A methionine lies on the helical face of FlgN, a flagellar protein from Pseudomonas, among leucines and alanines edged by charged side chains. That face is our target, and the binder is a nanobody, with each chain numbered sequentially. All structures and binding effects here are computed predictions, not experimental findings.

Target: MASEYSLTDVLERLYQNQLALEAAVMERTLWAEQQNALEVGENVRGALHTIGENAGHIKQGLARLGGADLT

Starting nanobody: DVQLVESGGGLVQPGGSLRLSCAASGRSIRVYTMGWFRQAPGKEREFVVAISYDGKTEDAVSLEGRFTISRDNAKNTVYLQINSLRPEDTAVYYCASVLPYTLQNPADEDEYDYWGQGTLVTVSS

Here is the predicted structure of the unmutated complex.
């Protein structure tokens, strides 16, 4: 684990917040689609796609910072 | 956070069957794609099977349909049924999860965010 309040620690917490928000949005999206709001569901999924494209890059960056933060 | 704990591993005879469990806590798995991976001694971890939030499944073609995934969202648990066990199925089996919008290739272990510690399956020769 990175040092408390280090840059790496803050970024790891921000990434975990992003994952939690994605899960919350997904819960609402599934509910909306069950209510036949398919256009809303497609728009939300489209916005989430950008987050998904960046996830791999963010995870790799956090791994690199974790090693550097040990100094 | 999603915490995953696998269980059900053990020693089995060739041709037998085994059912593994992956119990999740911290958050409901209802919105997640869940996957099983395995790692045999001295080999890289490989994809076994995945199930999306809506119940669609994808499995590794090389395993010839001997591995079946299921989910029970009420129990927050995912299962792996392994049939016609062979000695080459000896491995540590891992459960993993990811939100489906971030998943492009369910066989790519690097896409999964949460992992269990694994459960060992040994098939006697």
């Amino acid at each position: 684990m990175a040092s408390e309040y280090s840059l790496t620690d803050v970024l790891e917490r921000l990434y975990q917040n992003q994952l939690a928000l994605e899960a919350a949005v997904m819960e609402r999206t599934l509910w909306a689609e069950q209510q036949n709001a398919l256009e809303v569901g497609e728009n939300v999924r489209g916005a989430l796609h950008t987050i998904g494209e960046n996830a791999g890059h963010i995870k790799q960056g956090l791994a690199r910072l974790g090693g550097a933060d040990l100094t | 956070d999603v915490q995953l704990v696998e269980s059900g591993g053990g020693l089995v005879q060739p041709g037998g069957s085994l059912r593994l469990s992956c119990a999740a806590s911290g958050r409901s798995i209802r919105v997640y794609t869940m996957g099983w991976f395995r790692q045999a001694p001295g080999k890289e971890r490989e994809f076994v099977v995945a199930i999306s939030y809506d119940g669609k499944t994808e499995d590794a073609v090389s395993l010839e349909g001997r591995f079946t995934i299921s989910r029970d969202n009420a129990k927050n648990t995912v299962y792996l049924q392994i049939n016609s066990l062979r000695p080459e199925d000896t491995a540590v089996y891992y459960c993993a999860s990811v939100l489906p919008y971030t998943l492009q290739n369910p066989a790519d272990e690097d896409e999964y965010d949460y992992w269990g510690q694994g459960t060992l399956v040994t098939v006697s020769s």

The first variant is V31→E/Y114→K. The binder's V31, in CDR1, rests on target A23, M26 and E27, while Y114, in CDR3, hydrogen-bonds to target Q16. With both changes, predicted binding goes down, so the starting design stays our baseline. No reliable pose emerges. A carboxylate beside E27 is a plausible problem, though the lysine may contribute.

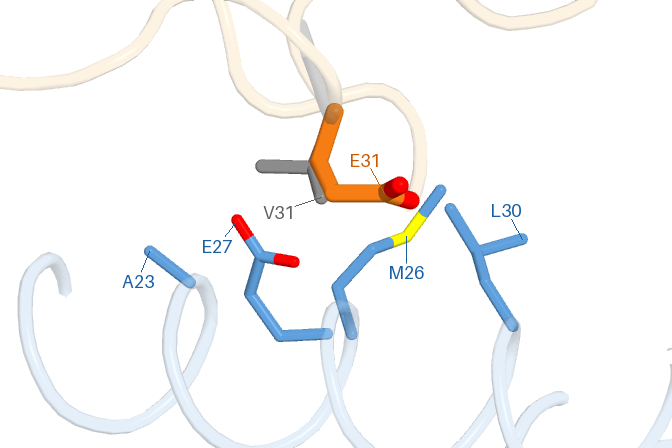
V31→E laid onto the earlier pose near A23, M26, E27 and L30, with the old side chain gray, the new one orange and target residues blue. Dashes in these pictures mark polar contacts in a single prediction; the text goes by what most predictions agree on, which may be fewer bonds.

Y101→W/E111→A alters CDR3, where Y101 touches target M26, R45 and L48, hydrogen-bonding to R45, and E111 makes a backbone hydrogen bond to target K59. The computed effect is positive, and this becomes the baseline. W101 keeps M26 and L48 and now packs against and hydrogen-bonds to target E22, while A111 preserves the backbone bond. The indole probably suits a greasy patch with an acidic rim, but its effect is not isolated.

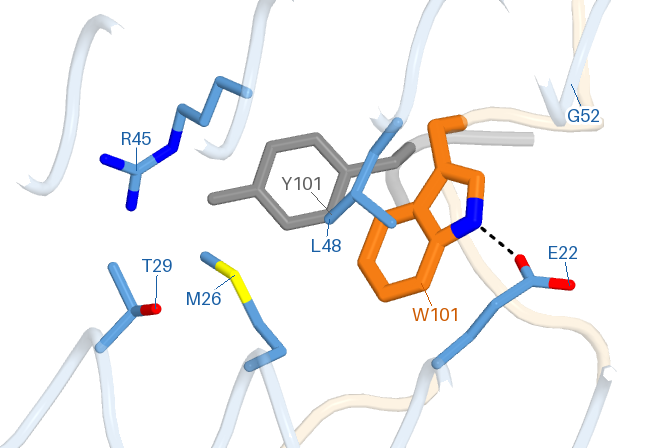
Y101→W among target E22, M26, R45 and L48.

Y53→M replaces a CDR2 tyrosine that, in this baseline, only hydrogen-bonds to target R45. Affinity is estimated to be higher, and the change is kept. The methionine lies against target M26 and L30, suggesting that flexible nonpolar packing is worth more here than the polar contact.

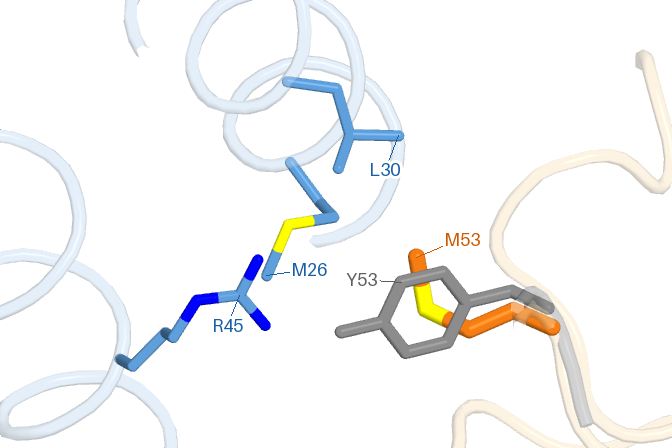
Y53→M beside target M26, L30 and R45.

D113→G removes a CDR3 side chain that hydrogen-bonds to target Y15, touches L19 and forms a salt bridge with K59. The nanobody is predicted to bind more weakly, so the aspartate stays. Glycine only grazes K59, and binder Y114 loses its packing against L19. Those losses probably explain the drop, perhaps along with a looser loop.

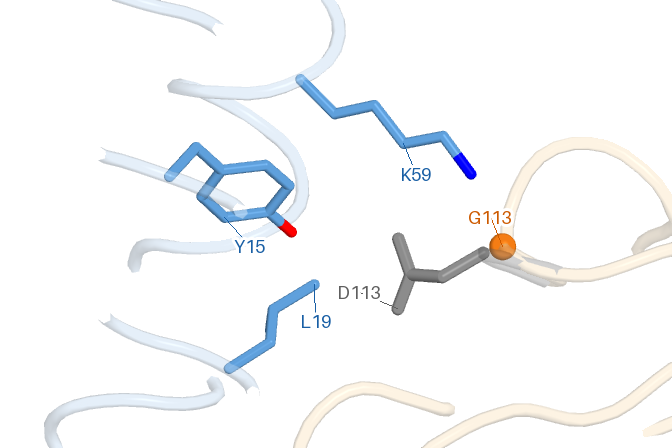
D113→G with target Y15, L19 and K59.

W101→L/T102→Y exchanges the tryptophan on target E22, M26 and L48 and its CDR3 neighbour, which sits on target G52 and A55. This is modelled as a far worse binder and is dropped. It cannot be placed with confidence. Leucine lacks the indole's breadth and hydrogen-bond donor, and tyrosine may crowd the helix, so either could be responsible.

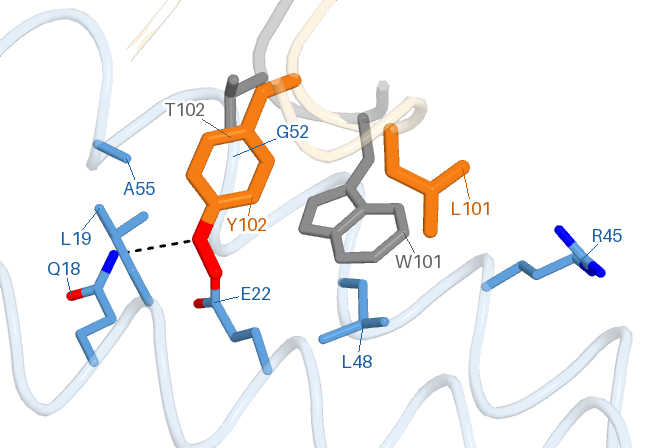
W101→L/T102→Y near target E22, L48, G52 and A55.

V31→N changes only the valine that meets target A23, M26 and E27. The prediction is much worse binding, with no dependable pose, and the valine stays. Asparagine is similar in size but polar, so this spot likely needs a side chain that sheds water cheaply.

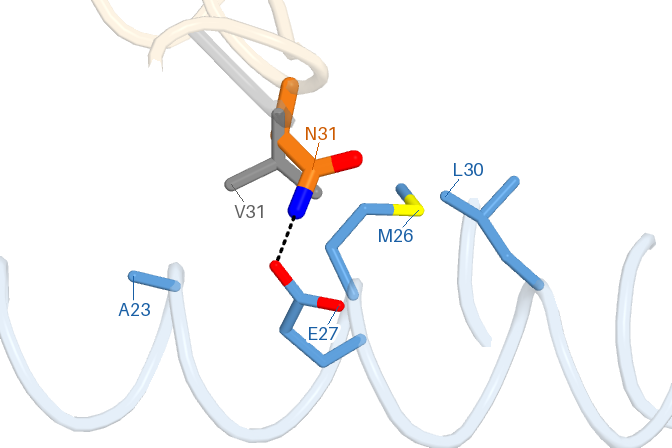
V31→N facing target A23, M26, E27 and L30.

R27→N/Y32→W/D113→S takes in two CDR1 residues, which touch target A20 and A23 respectively, and the aspartate that engages target Y15, L19 and K59. Predicted binding goes up, and all three enter the baseline. N27 has no lasting contact, W32 reaches L19, and S113 keeps the bond to Y15. The salt bridge goes, as do the contacts of binder T102, A111 and Y114 with target A55, K59 and Q16, respectively. The new tryptophan may compensate, but the contacts do not readily explain the gain.

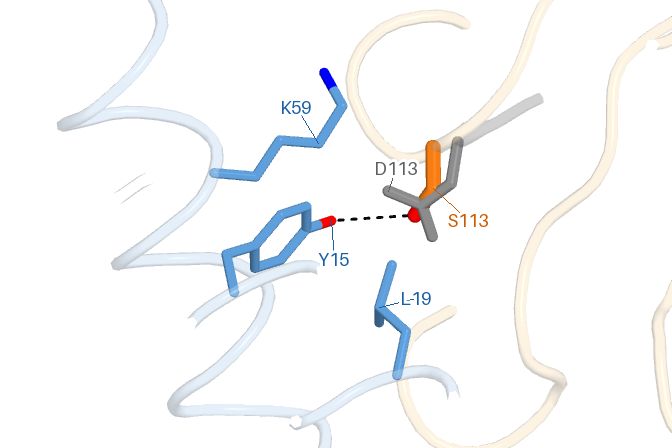
D113→S with target Y15, L19 and K59.

V31→I/Y112→E enlarges the valine on target A23, M26 and E27 and replaces a CDR3 tyrosine that currently makes a backbone hydrogen bond to target K59. The computed effect is strongly negative, and neither change is kept. Without a trustworthy pose, the cause is uncertain: one extra carbon may be too much at 31, or the tyrosine ring may support the loop.

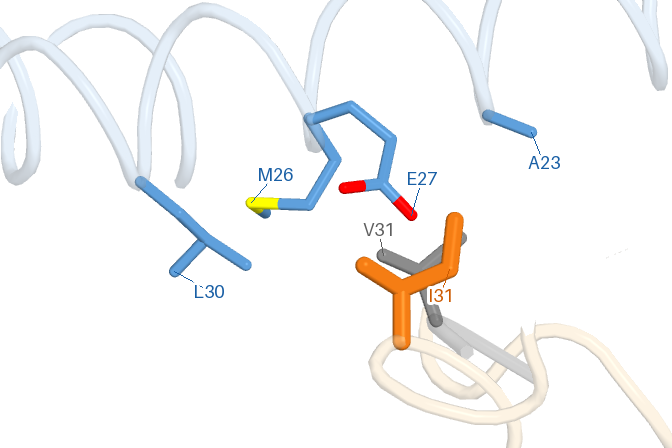
V31→I beside target A23, M26, E27 and L30.

Y112→K/Y114→F changes that same tyrosine at target K59, along with Y114, now lying on target L19. Estimated affinity is far below that of the baseline, which stands. No convincing complex forms in the model. Lysine could repel K59, and both variants lacking Y112 fare badly, although the missing hydroxyl at 114 may also matter.

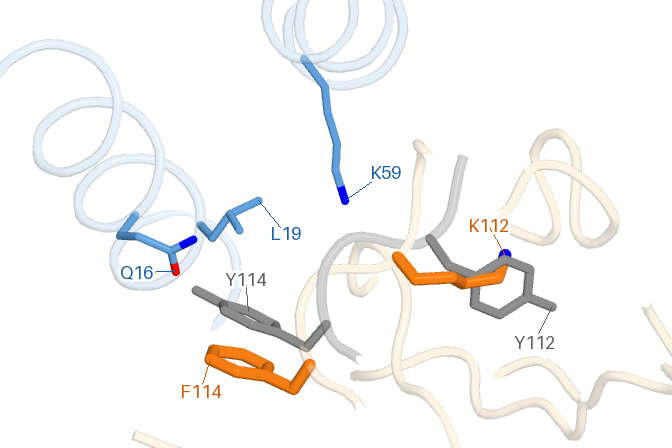
Y112→K/Y114→F near target Q16, L19 and K59.

W32→N swaps the CDR1 tryptophan resting on target L19 for a small amide. The nanobody is then expected to bind much more weakly, so W32 is retained. The pose becomes uncertain. Since tyrosine and tryptophan both pack here, a large aromatic surface is probably what the position needs.

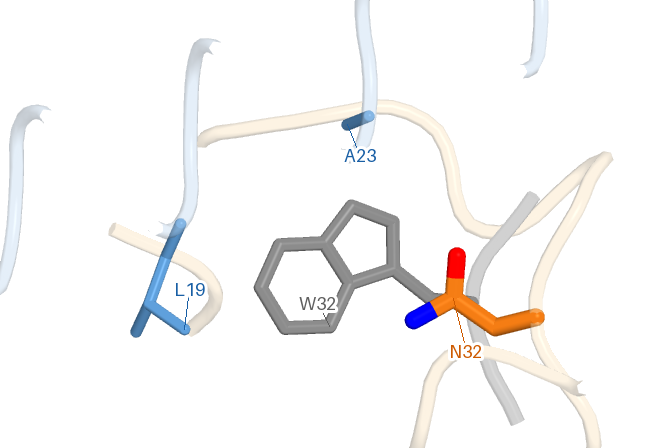
W32→N with target L19 and A23.

L99→E/A111→N involves the CDR3 leucine spanning target L19, E22 and A23 and an alanine that just brushes target K59. The model makes this a far poorer binder with no settled pose, and it is set aside. The glutamate is the likelier cause, since it brings negative charge into a mostly nonpolar contact beside E22, but the two changes are not separated.

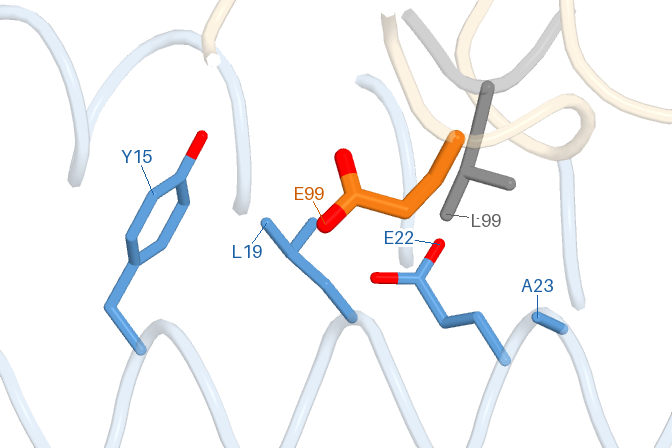
L99→E laid onto the earlier pose, with target Y15, L19, E22 and A23.

T102→H/S113→D replaces a threonine that touches target G52 and hydrogen-bonds to its backbone, and the serine bonded to target Y15. The prediction is better binding, giving a new baseline. H102 hydrogen-bonds to target E22 and packs against E22, G52 and A55. D113 holds Y15 and recovers L19 and the K59 salt bridge. Elsewhere in the binder, A111 regains its backbone bond to K59, and W32 shifts from target L19 to A23. Both changes plausibly help by giving a target charge a partner.

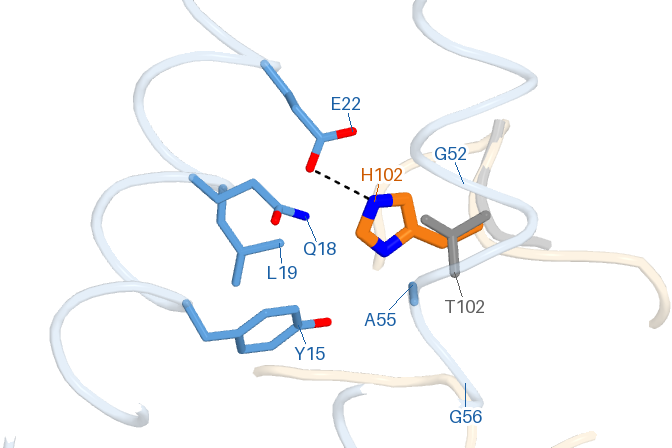
T102→H among target E22, G52 and A55.

M53→F/L99→S/W101→I alters three packing residues: M53 on target M26 and L30, L99 on target L19, E22 and A23, and W101 on target E22, M26 and L48. Predicted binding falls steeply, and the baseline is unchanged. No pose is credible. Shrinking both CDR3 residues probably strips away central packing, and the phenylalanine cannot be judged separately.

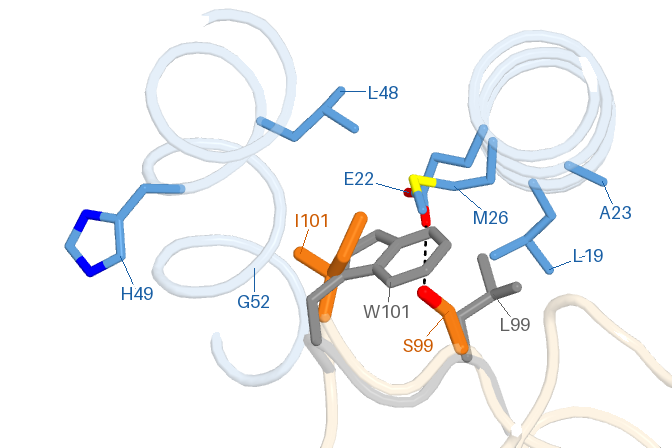
L99→S/W101→I near target L19, E22, A23, M26 and L48.

W101→F/D110→A puts a smaller ring where the indole meets target E22, M26 and L48, and trims a CDR3 aspartate whose backbone bonds to target K59. The computed effect is negative, so the pair is discarded. F101 touches target M26, R45, L48 and H49 but loses E22, while A110 keeps the backbone bond. The missing indole NH is a likely cause, though less negative charge near K59 could contribute.

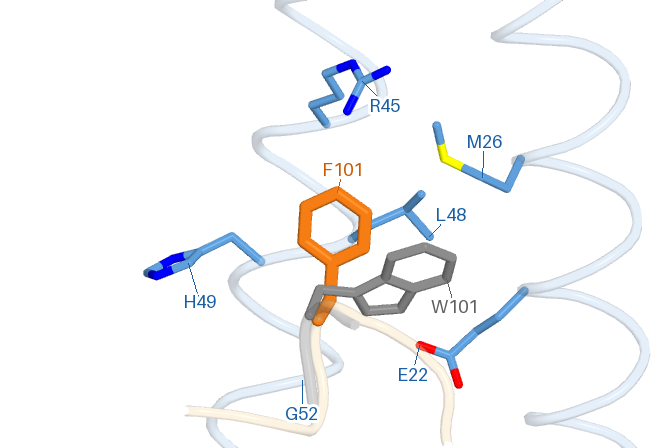
W101→F with target E22, M26, R45, L48 and H49.

V31→F/L99→D changes the valine on target A23, M26 and E27 and the leucine on target L19, E22 and A23. Affinity is estimated to be much lower, and both original residues stay. The complex cannot be modelled reliably. The ring may be too bulky at 31, and aspartate at 99, like glutamate, would face E22.

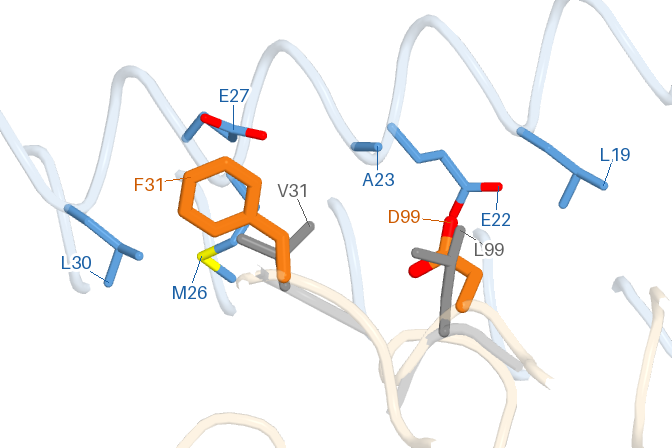
V31→F/L99→D laid onto the earlier pose, with target L19, E22, A23, M26 and E27.

W101→Q/Y114→N substitutes amides for the tryptophan on target E22, M26 and L48 and the tyrosine on target L19. The nanobody is expected to bind more weakly, and the baseline holds. Q101 still hydrogen-bonds to E22 and touches target L48 and G52, but leaves M26. N114 finds no stable partner, and binder H102 loses its packing on G52. The bond to E22 apparently cannot make up for the lost aromatic packing.

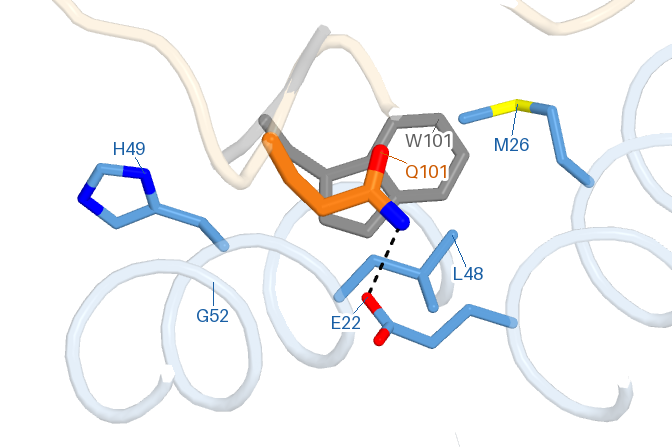
W101→Q beside target E22, M26, L48 and G52.

The best design overall carries R27→N/Y32→W/Y53→M/Y101→W/T102→H/E111→A. It is predicted to bind far better than the start, with a confidently modelled interface.

Final nanobody: DVQLVESGGGLVQPGGSLRLSCAASGNSIRVWTMGWFRQAPGKEREFVVAISMDGKTEDAVSLEGRFTISRDNAKNTVYLQINSLRPEDTAVYYCASVLPWHLQNPADEDAYDYWGQGTLVTVSS

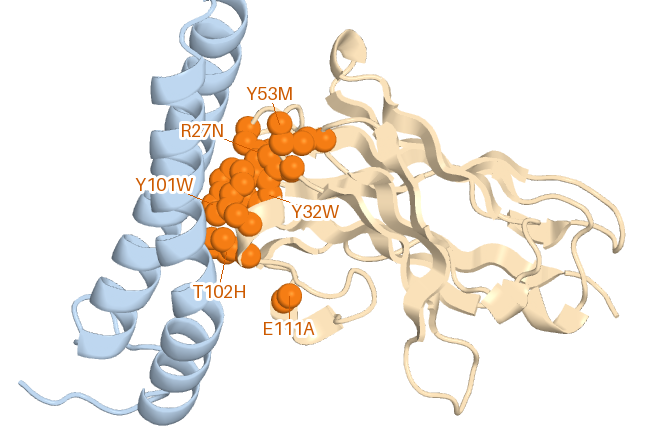
The final complex, with the target pale blue, the binder pale orange and side chains that differ from the start as orange spheres.

The predictions favor a binder that covers FlgN's nonpolar stretch of L19, A23, M26, L30 and L48 while pairing with its polar edges. On the nanobody, that means a compact valine at 31, large aromatics at 32 and probably 114, methionine at 53 and leucine at 99. Tryptophan at 101 both covers target M26 and donates a hydrogen bond to E22, which histidine at 102 also engages. Aspartate at 113 links target Y15 and K59, although serine, keeping only the Y15 bond, is tolerated in combination. Binder positions 110 and 111 hold K59 through the backbone.

The predictions argue against asparagine at 31 or 32 and glycine at 113. Less certainly, because these changes came with others, they also disfavor extra bulk or charge at 31, acidic or small polar residues at 99, smaller replacements for the tryptophan at 101 and a charged residue in place of the binder's Y112.